A phenylalanine on a loop, next to a histidine and close to a group of helices, marks this site on an anti-anti-sigma factor from Kushneria. The binder is an antibody Fv. All structures and outcomes here are computational predictions, untested by experiment.

The target sequence: MSKALYSDDVVSLEAREGALYLKGAPGFHNASDLATSGIQWLQGFDGSQVSFNLCGVSRTSSATISVLLEWLRAAQFKKLEVDRITLSDSMRELIEMAELGDVFPAHETSFASAEEA

The starting design: VH: QVQLQQSGPRLVRPSQTLSLTCAISGDSITKSPIIWSWIRQSPSRGLEWLGRTSYRLIFFNDYAVSVKSRITVNPDTSRNQFTLQLNSVTPEDTALYYCARILDPSSLSPYTAFKYWGQGTLVTVSS VL: QSALTQPASVSGSPGQSITISCTGTSSDIGGYNSVNWYQQHPDKAPKVLLYEVSKRPSGVSSRFSGSKSGNTASLTISGLQAEDQADYHCSSDDEYDNEVFGGGTKLTVL

Modelled complex:
């Protein structure tokens, strides 16, 4: 069962089965709304494990990394276990160039194309 | 009232590093999700966005492809300013340099149009 | 080499309407609703006229309007006035969420 949390003309965020699914072209124009919408969902989530699926993200923007960091911080504050983080291949290079690999849980993070989501 | 005050040398020799500073008053370099950028203007190329720094939990710096091998933008929270360093300059880097900040975001949606601009610094690269 | 293409110049008489085009690709104007327009008078920094294609900041006249279709954005100035004589620049986000500018258009008011 899925729940739409945010959408605009370039991006969508949905929750289903204990996971947030971000698709499309997140960027500076919608990062605050995406962060807030995911945080609100995390704050009301009644389970113990969450996952973040961003393999449908088509844009390589540092704003997307900031959204994911906000969600990770909110999950940590609520003591939720992060089960899996799936990122698009386009985000791999951005994270490596920004030297942010250490801020993501290494065992839980993987990279996949949109077709493998 | 947000104001941006630029400083730095106006003449730089080829192969040296161009360095400019943008001091911020009436706002904070750590205000989120504000974007602080360097933009230059020349008769031959018009306006050209060079790079930015933005604070959202940490500072993110991003640079235009055309200069990314030579540019650094550094935020300085203690002085409430940000700097541009452009290495290995040539006469093609001669331009009027601006620092700029975006429009105030709405409660949920930041905009990328630049509302606040520094006074501009004409930098000449010549021997 | 500007990423977005604008006409080098346009002209019009007082009271007329004029339109300035800004053409990019599906990786910038065509892919995002992030077109901005700036007015720049001589020896001044650019001033925001429009953002997000068609939105006007407080204090900007309703004579300025914007639109886009496909990969081309347009600025329309109605009721042309002498003080509208200036350079006009467009910009857009691109596929890296960076900013790209047009080459600028000089508007002459006869």
């Amino acid at each position: 069962m899925s729940k739409a949390l945010y959408s605009d003309d370039v991006v969508s965020l949905e929750a289903r089965e204990g996971a947030l699914y971000l698709k499309g072209a997140p960027g500076f124009h919608n990062a605050s709304d995406l962060a807030t919408s995911g945080i609100q969902w995390l704050q009301g989530f009644d389970g113990s494990q969450v996952s973040f699926n961003l393999c449908g993200v088509s844009r390589t923007s540092s704003a997307t990394i900031s959204v994911l960091l906000e969600w990770l911080r909110a999950a940590q504050f609520k003591k939720l276990e992060v089960d899996r983080i799936t990122l698009s291949d386009s985000m791999r290079e951005l994270i490596e160039m920004a030297e942010l690999g250490d801020v993501f849980p290494a065992h839980e993070t993987s990279f996949a194309s949109a077709e493998e989501a | 009232q947000v104001q941006l005050q630029q400083s730095g040398p106006r003449l730089v020799r080829p192969s040296q590093t161009l360095s400019l500073t943008c001091a911020i008053s009436g706002d904070s370099i750590t205000k989120s999700p504000i974007i602080w950028s360097w933009i230059r203007q020349s008769p031959s190329r018009g306006l050209e966005w060079l790079g930015r720094t933005s604070y959202r939990l940490i500072f993110f710096n991003d640079y235009a492809v055309s200069v990314k091998s030579r540019i650094t933008v550094n935020p300085d929270t203690s002085r409430n300013q940000f700097t541009l360093q452009l290495n290995s300059v040539t006469p093609e880097d001669t331009a009027l340099y601006y620092c700029a900040r975006i429009l105030d975001p709405s409660s949920l949606s930041p905009y990328t149009a630049f509302k606040y601009w520094g006074q501009g610094t004409l930098v000449t690269v010549s021997s | 080499q500007s990423a977005l293409t604008q006409p080098a110049s346009v002209s019009g008489s007082p009271g007329q309407s004029i339109t300035i085009s800004c053409t990019g690709t599906s990786s910038d104007i065509g892919g995002y609703n992030s077109v901005n327009w700036y007015q720049q008078h001589p020896d001044k920094a650019p001033k925001v006229l429009l953002y997000e294609v068609s939105k006007r900041p407080s204090g900007v006249s309703s004579r300025f309007s914007g639109s886009k279709s496909g990969n081309t954005a347009s600025l329309t100035i109605s009721g042309l006035q002498a003080e509208d004589q200036a350079d006009y620049h467009c910009s857009s986000d691109d596929e890296y969420d960076n900013e790209v500018f047009g080459g600028g258009t000089k508007l002459t008011v006869l």

Numbering runs sequentially along each chain, not by an antibody scheme. Binder residues are marked VH or VL, and unmarked residues belong to the target. Each step alters the template, meaning the best design so far.

What happens with R to Y at VH position 56, where the arginine hydrogen-bonds to the target's S32 and rests against S66?

The substitution is predicted to diminish binding greatly, so the template stands. The variant cannot be placed reliably on the target. A rigid ring probably cannot reproduce the reach and hydrogen bonding of arginine between these serines.

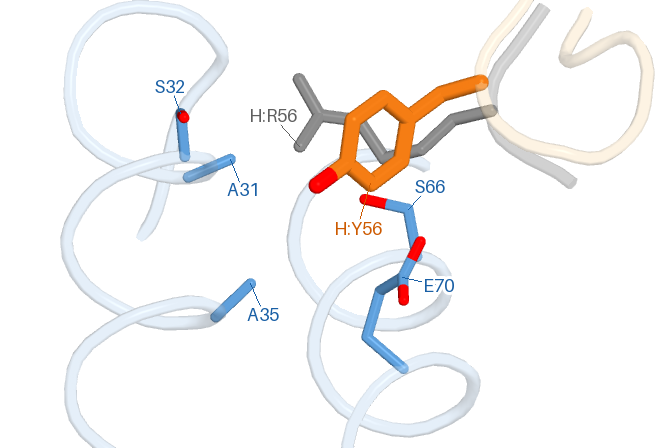
R to Y at VH position 56 near S32, S66 and E70, with the old side chain gray, the new one orange and target residues blue. The close-ups each come from a single predicted structure, whose polar contacts are dashed; some don't hold up in repeat predictions, and the text doesn't count them.

How does R to I at VH position 52 fare together with D to V at VL position 97? The arginine lies against F28. The aspartate contacts G27, forms a salt bridge with R59, and hydrogen-bonds to S61 and the F28 backbone.

The pair comes out far behind in the prediction and is dropped. No dependable binding geometry emerges. Valine can make none of the aspartate's polar bonds, a plausible cause, although losing the arginine may also matter.

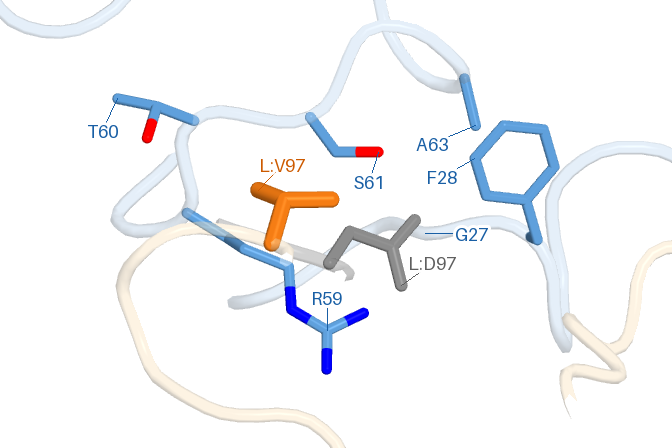
D to V at VL position 97, overlaid on the template's pose beside F28, R59 and S61.

What follows from E to Q at VL position 52 and E to F at VL position 95? The first glutamate hydrogen-bonds to H29, while the second only grazes R59 and T60.

Predicted binding is about the same, and the template stays. VL Q52 has no lasting contact, and VL F95 merely brushes R59. Neither glutamate seems essential, unless opposing effects cancel.

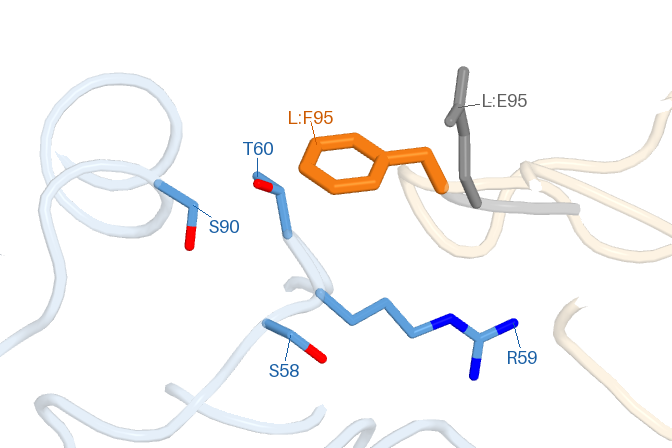
E to F at VL position 95, near R59 and T60.

What about E to D at VL position 95 alone, shortening the side chain that grazes R59 and T60?

This variant is a better predicted binder and becomes the template. The backbone of VL D95 now hydrogen-bonds to the backbone of T60. The shorter side chain may let the two loops settle together while keeping a negative charge near R59.

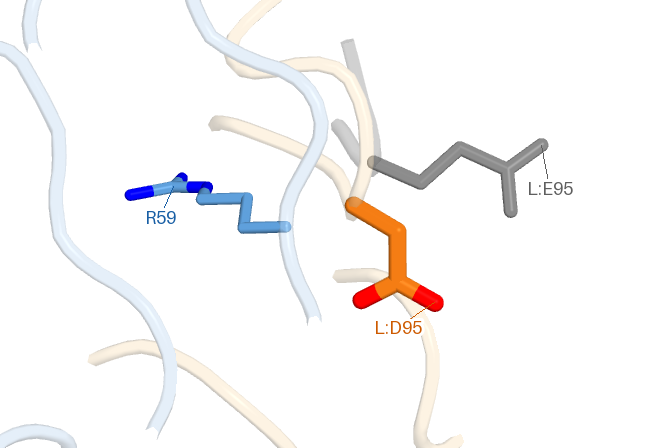
E to D at VL position 95, beside R59.

What if VL takes Y to H at position 32, E to H at position 52 and Y to N at position 96? VL Y32 leans on A25 and R59, VL E52 skims H29, and VL Y96 rests on T60.

The result is a much poorer predicted binder and is set aside. Its placement is uncertain. Losing the tyrosines may strip packing from around R59 and T60, but this step cannot apportion the blame.

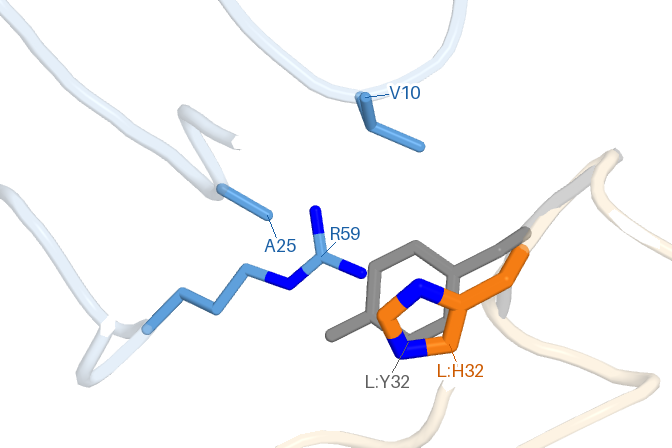
Y to H at VL position 32, overlaid on the template's pose near V10, A25 and R59.

How does the design respond to P to Y at VH position 110, with D to N at both VL positions 95 and 97? The proline meets F28, VL D95 bonds to the T60 backbone, and VL D97 engages G27, F28, R59 and S61.

It falls far behind in the prediction, leaving the template unchanged. No trustworthy complex is modelled. Asparagine lacks the charge for a salt bridge with R59, and tyrosine may crowd F28; either could contribute.

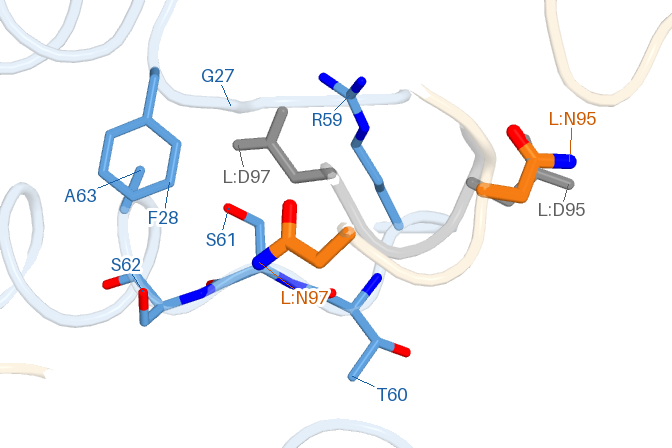
D to N at VL positions 95 and 97, overlaid on the template's pose near F28, R59, T60 and S61.

What comes of S to D at VH position 32 and S to F at VH position 54? The first serine has no consistent partner, and the second only just reaches F28.

Together they are predicted to boost binding, and both are carried forward. VH F54 sits against F28 and S62, while VH D32 makes no stable contact. Elsewhere, VH S109 meets H29 and VL N33 loses its hydrogen bond to D9. Added aromatic packing is the likeliest explanation, though neither substitution is tested alone.

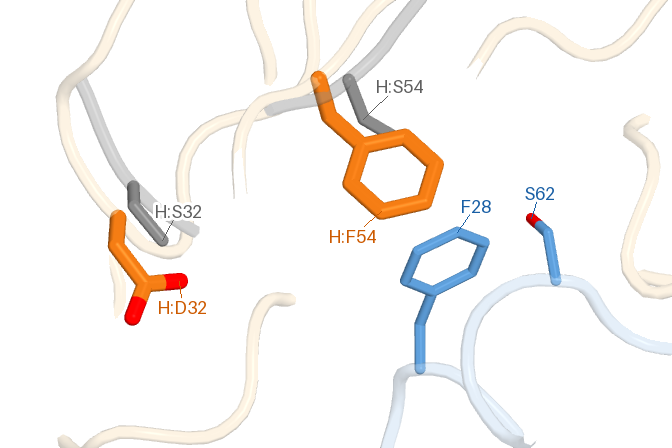
S to F at VH position 54 and S to D at VH position 32, with F28 and S62.

What is the effect of L to G at VH position 108, where the leucine lightly brushes the target's S32?

Glycine comes out ahead in the prediction and joins the template. It touches S32 just as lightly, so the contacts do not explain the gain. Perhaps this CDR-H3 loop sits more easily without a bulky side chain.

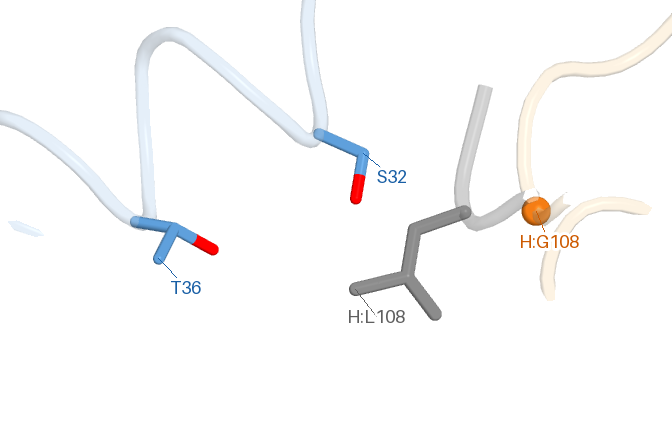
L to G at VH position 108, near S32 and T36.

What if VH then takes I to A at position 35, L to V at position 57 and G to P at position 108? The isoleucine contacts F28, the leucine lies along L69, E70 and R73, and the glycine skims S32.

The combination is a better predicted binder and becomes the template. VH A35 and VH V57 keep the same partners, while VH P108 grazes D33. VH F54 shifts from S62 to A63, VH R56 gains contact with A31 and a hydrogen bond to S66, and VH F60 leaves L100. Smaller side chains and a stiffer loop may help the interface reseat, but no single substitution can be credited.

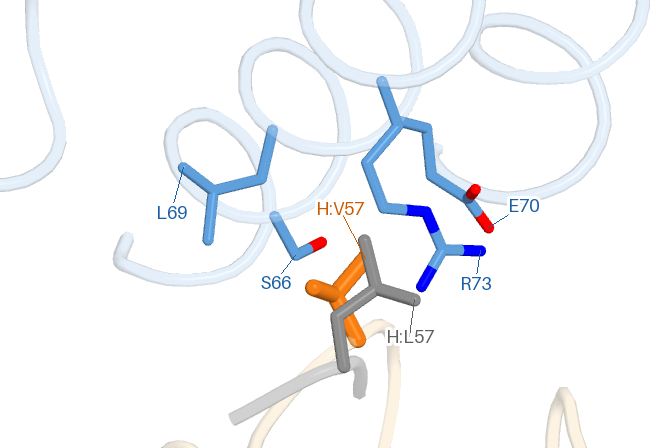
L to V at VH position 57, beside L69, E70 and R73.

How do D to H at VH position 32, P to Y at VH position 108 and D to S at VL position 97 fare? VH D32 now sits near the like-charged E70, the proline grazes D33, and VL D97 retains its bonds to F28, R59 and S61.

They are predicted to diminish binding sharply, and none is kept. VL S97 holds only the hydrogen bond to the F28 backbone, and VL D95 loses its bond to T60. VH H32 brushes S32 and E70, while VH R56 and VH Y108 gain hydrogen bonds to S32, the latter a backbone bond. The losses around R59 probably outweigh these gains and any relief of charge repulsion.

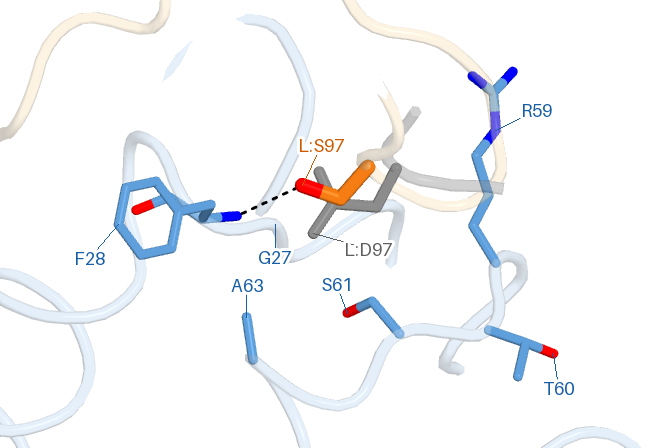
D to S at VL position 97, near F28, R59 and S61.

What does N to S at VL position 33 do, given that the asparagine again hydrogen-bonds to D9 in this template?

The prediction is essentially level, so asparagine stays. Serine hardly reaches D9, VL Y32 leaves A25, and VL D95 loses its bond to T60. Meanwhile VH Y111, VH T112 and VL D93 pick up contacts with H29, which may compensate.

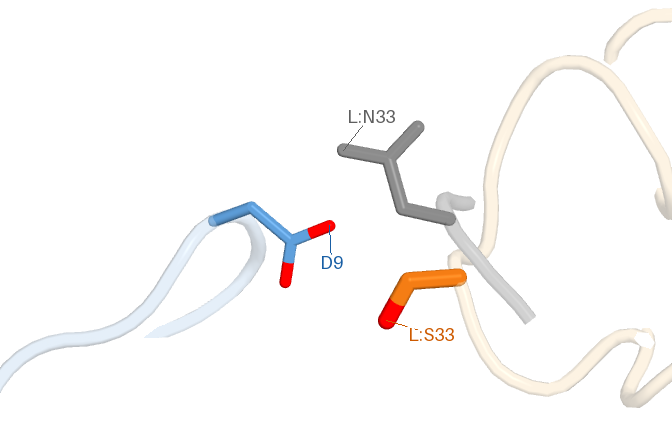
N to S at VL position 33, beside D9.

What happens with V to L at VH position 57, restoring leucine where valine lies along L69, E70 and R73?

Predicted binding hardly moves, and the template keeps valine. Leucine has the same partners, while hydrogen bonds to S32 and H29 appear elsewhere and VL Y32 leaves A25. This helix face seems to accept either aliphatic side chain, suggesting that the earlier gain owes more to VH position 35, 108 or both.

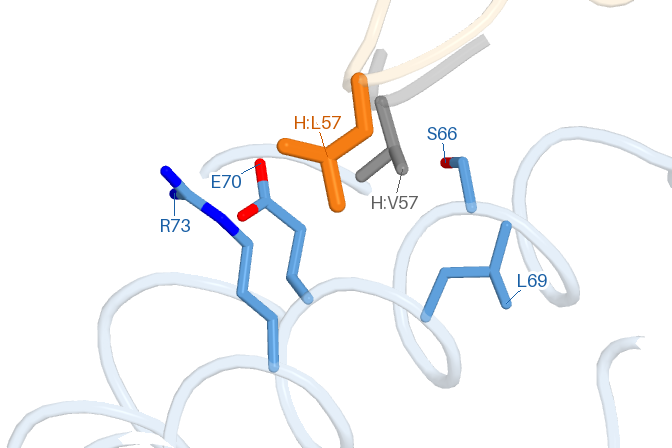
V to L at VH position 57, beside L69, E70 and R73.

How does Y to L at VL position 32 fare, where the tyrosine spans V10, A25 and R59?

Leucine makes a far poorer predicted binder and is not adopted. It retains only a faint touch on R59. VL D97 loses its bond to S61, VH R52 leaves F28, and VH F54 slips from A63 back to S62. The broad ring apparently covers a surface that leucine cannot, and may steady the wider interface.

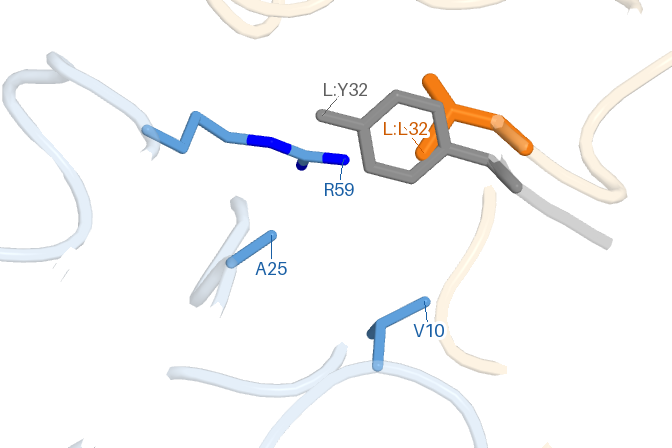
Y to L at VL position 32, near V10, A25 and R59.

What if VH takes P to N at position 33, R to G at position 56 and I to A at position 58? The proline rests on S32, the arginine contacts A31 and E70 and hydrogen-bonds to S66, and the isoleucine meets L69 and L100.

This variant comes out far behind in the prediction and is discarded. It has no reliable docked arrangement. Lost packing along the helices is a likely cause, and the result agrees with the earlier replacement of VH R56 without isolating it.

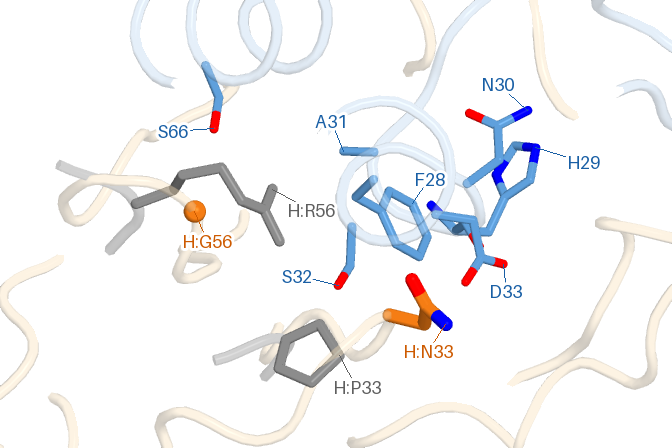
R to G at VH position 56 and P to N at VH position 33, near A31, S32 and S66.

What follows from D to Y at VL position 94, where the aspartate makes only glancing contact with R59?

The substitution is predicted to diminish binding severely, so the template holds. The variant's placement is unresolved, and so faint an original contact does not explain the loss. Tyrosine might distort the CDR-L3 loop that presents VL D97, or remove useful negative charge near R59.

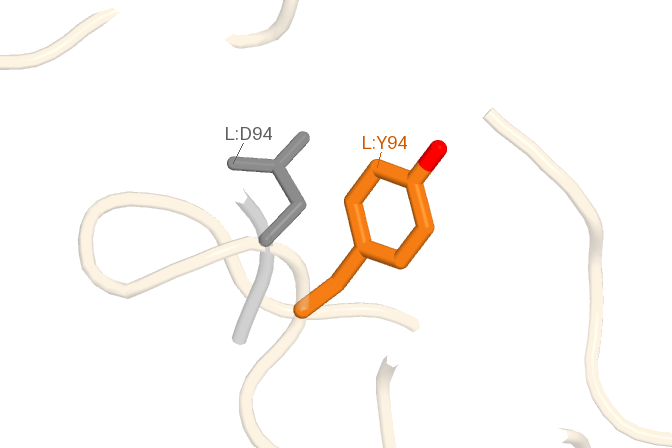
D to Y at VL position 94.

The best design overall is a far better predicted binder than the start. In VH it carries S to D at position 32, I to A at position 35, S to F at position 54, L to V at position 57 and L to P at position 108. In VL it carries E to D at position 95.

Its sequence: VH: QVQLQQSGPRLVRPSQTLSLTCAISGDSITKDPIAWSWIRQSPSRGLEWLGRTFYRVIFFNDYAVSVKSRITVNPDTSRNQFTLQLNSVTPEDTALYYCARILDPSSPSPYTAFKYWGQGTLVTVSS VL: QSALTQPASVSGSPGQSITISCTGTSSDIGGYNSVNWYQQHPDKAPKVLLYEVSKRPSGVSSRFSGSKSGNTASLTISGLQAEDQADYHCSSDDDYDNEVFGGGTKLTVL

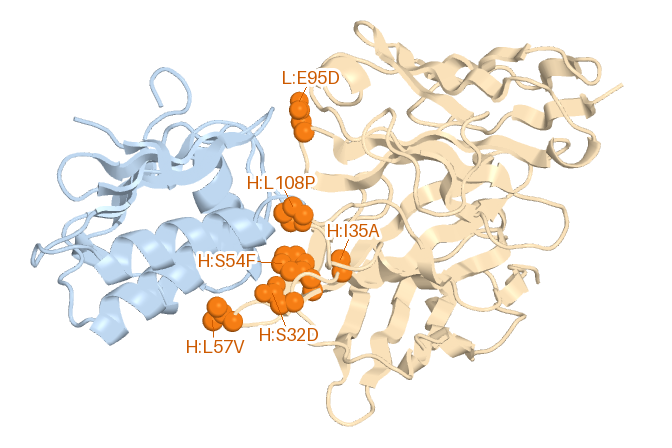
The final complex, with the target pale blue, the binder pale orange and side chains that differ from the start as orange spheres.

The predictions favor a binder that surrounds the target's F28, here with an aromatic ring at VH position 54 alongside VH A35, VH R52 and VH I102. Around R59 they favor tyrosine at VL position 32 and an acidic CDR-L3, with VL D97 supplying the salt bridge and hydrogen bonds, and aspartates at VL positions 94 and 95. Along the helices, they favor arginine at VH position 56 and hydrophobic side chains at VH positions 57, 58 and 60, with valine or leucine serving equally at 57. Compact glycine or proline appears to suit VH position 108.

The hydrogen bonds from VL positions 33 and 52 look dispensable. The predictions argue most directly against tyrosine at VH position 56 or VL position 94, and against leucine at VL position 32. Replacing VL D97 also looks best avoided, since every variant lacking it falls far behind, though always in company with other substitutions.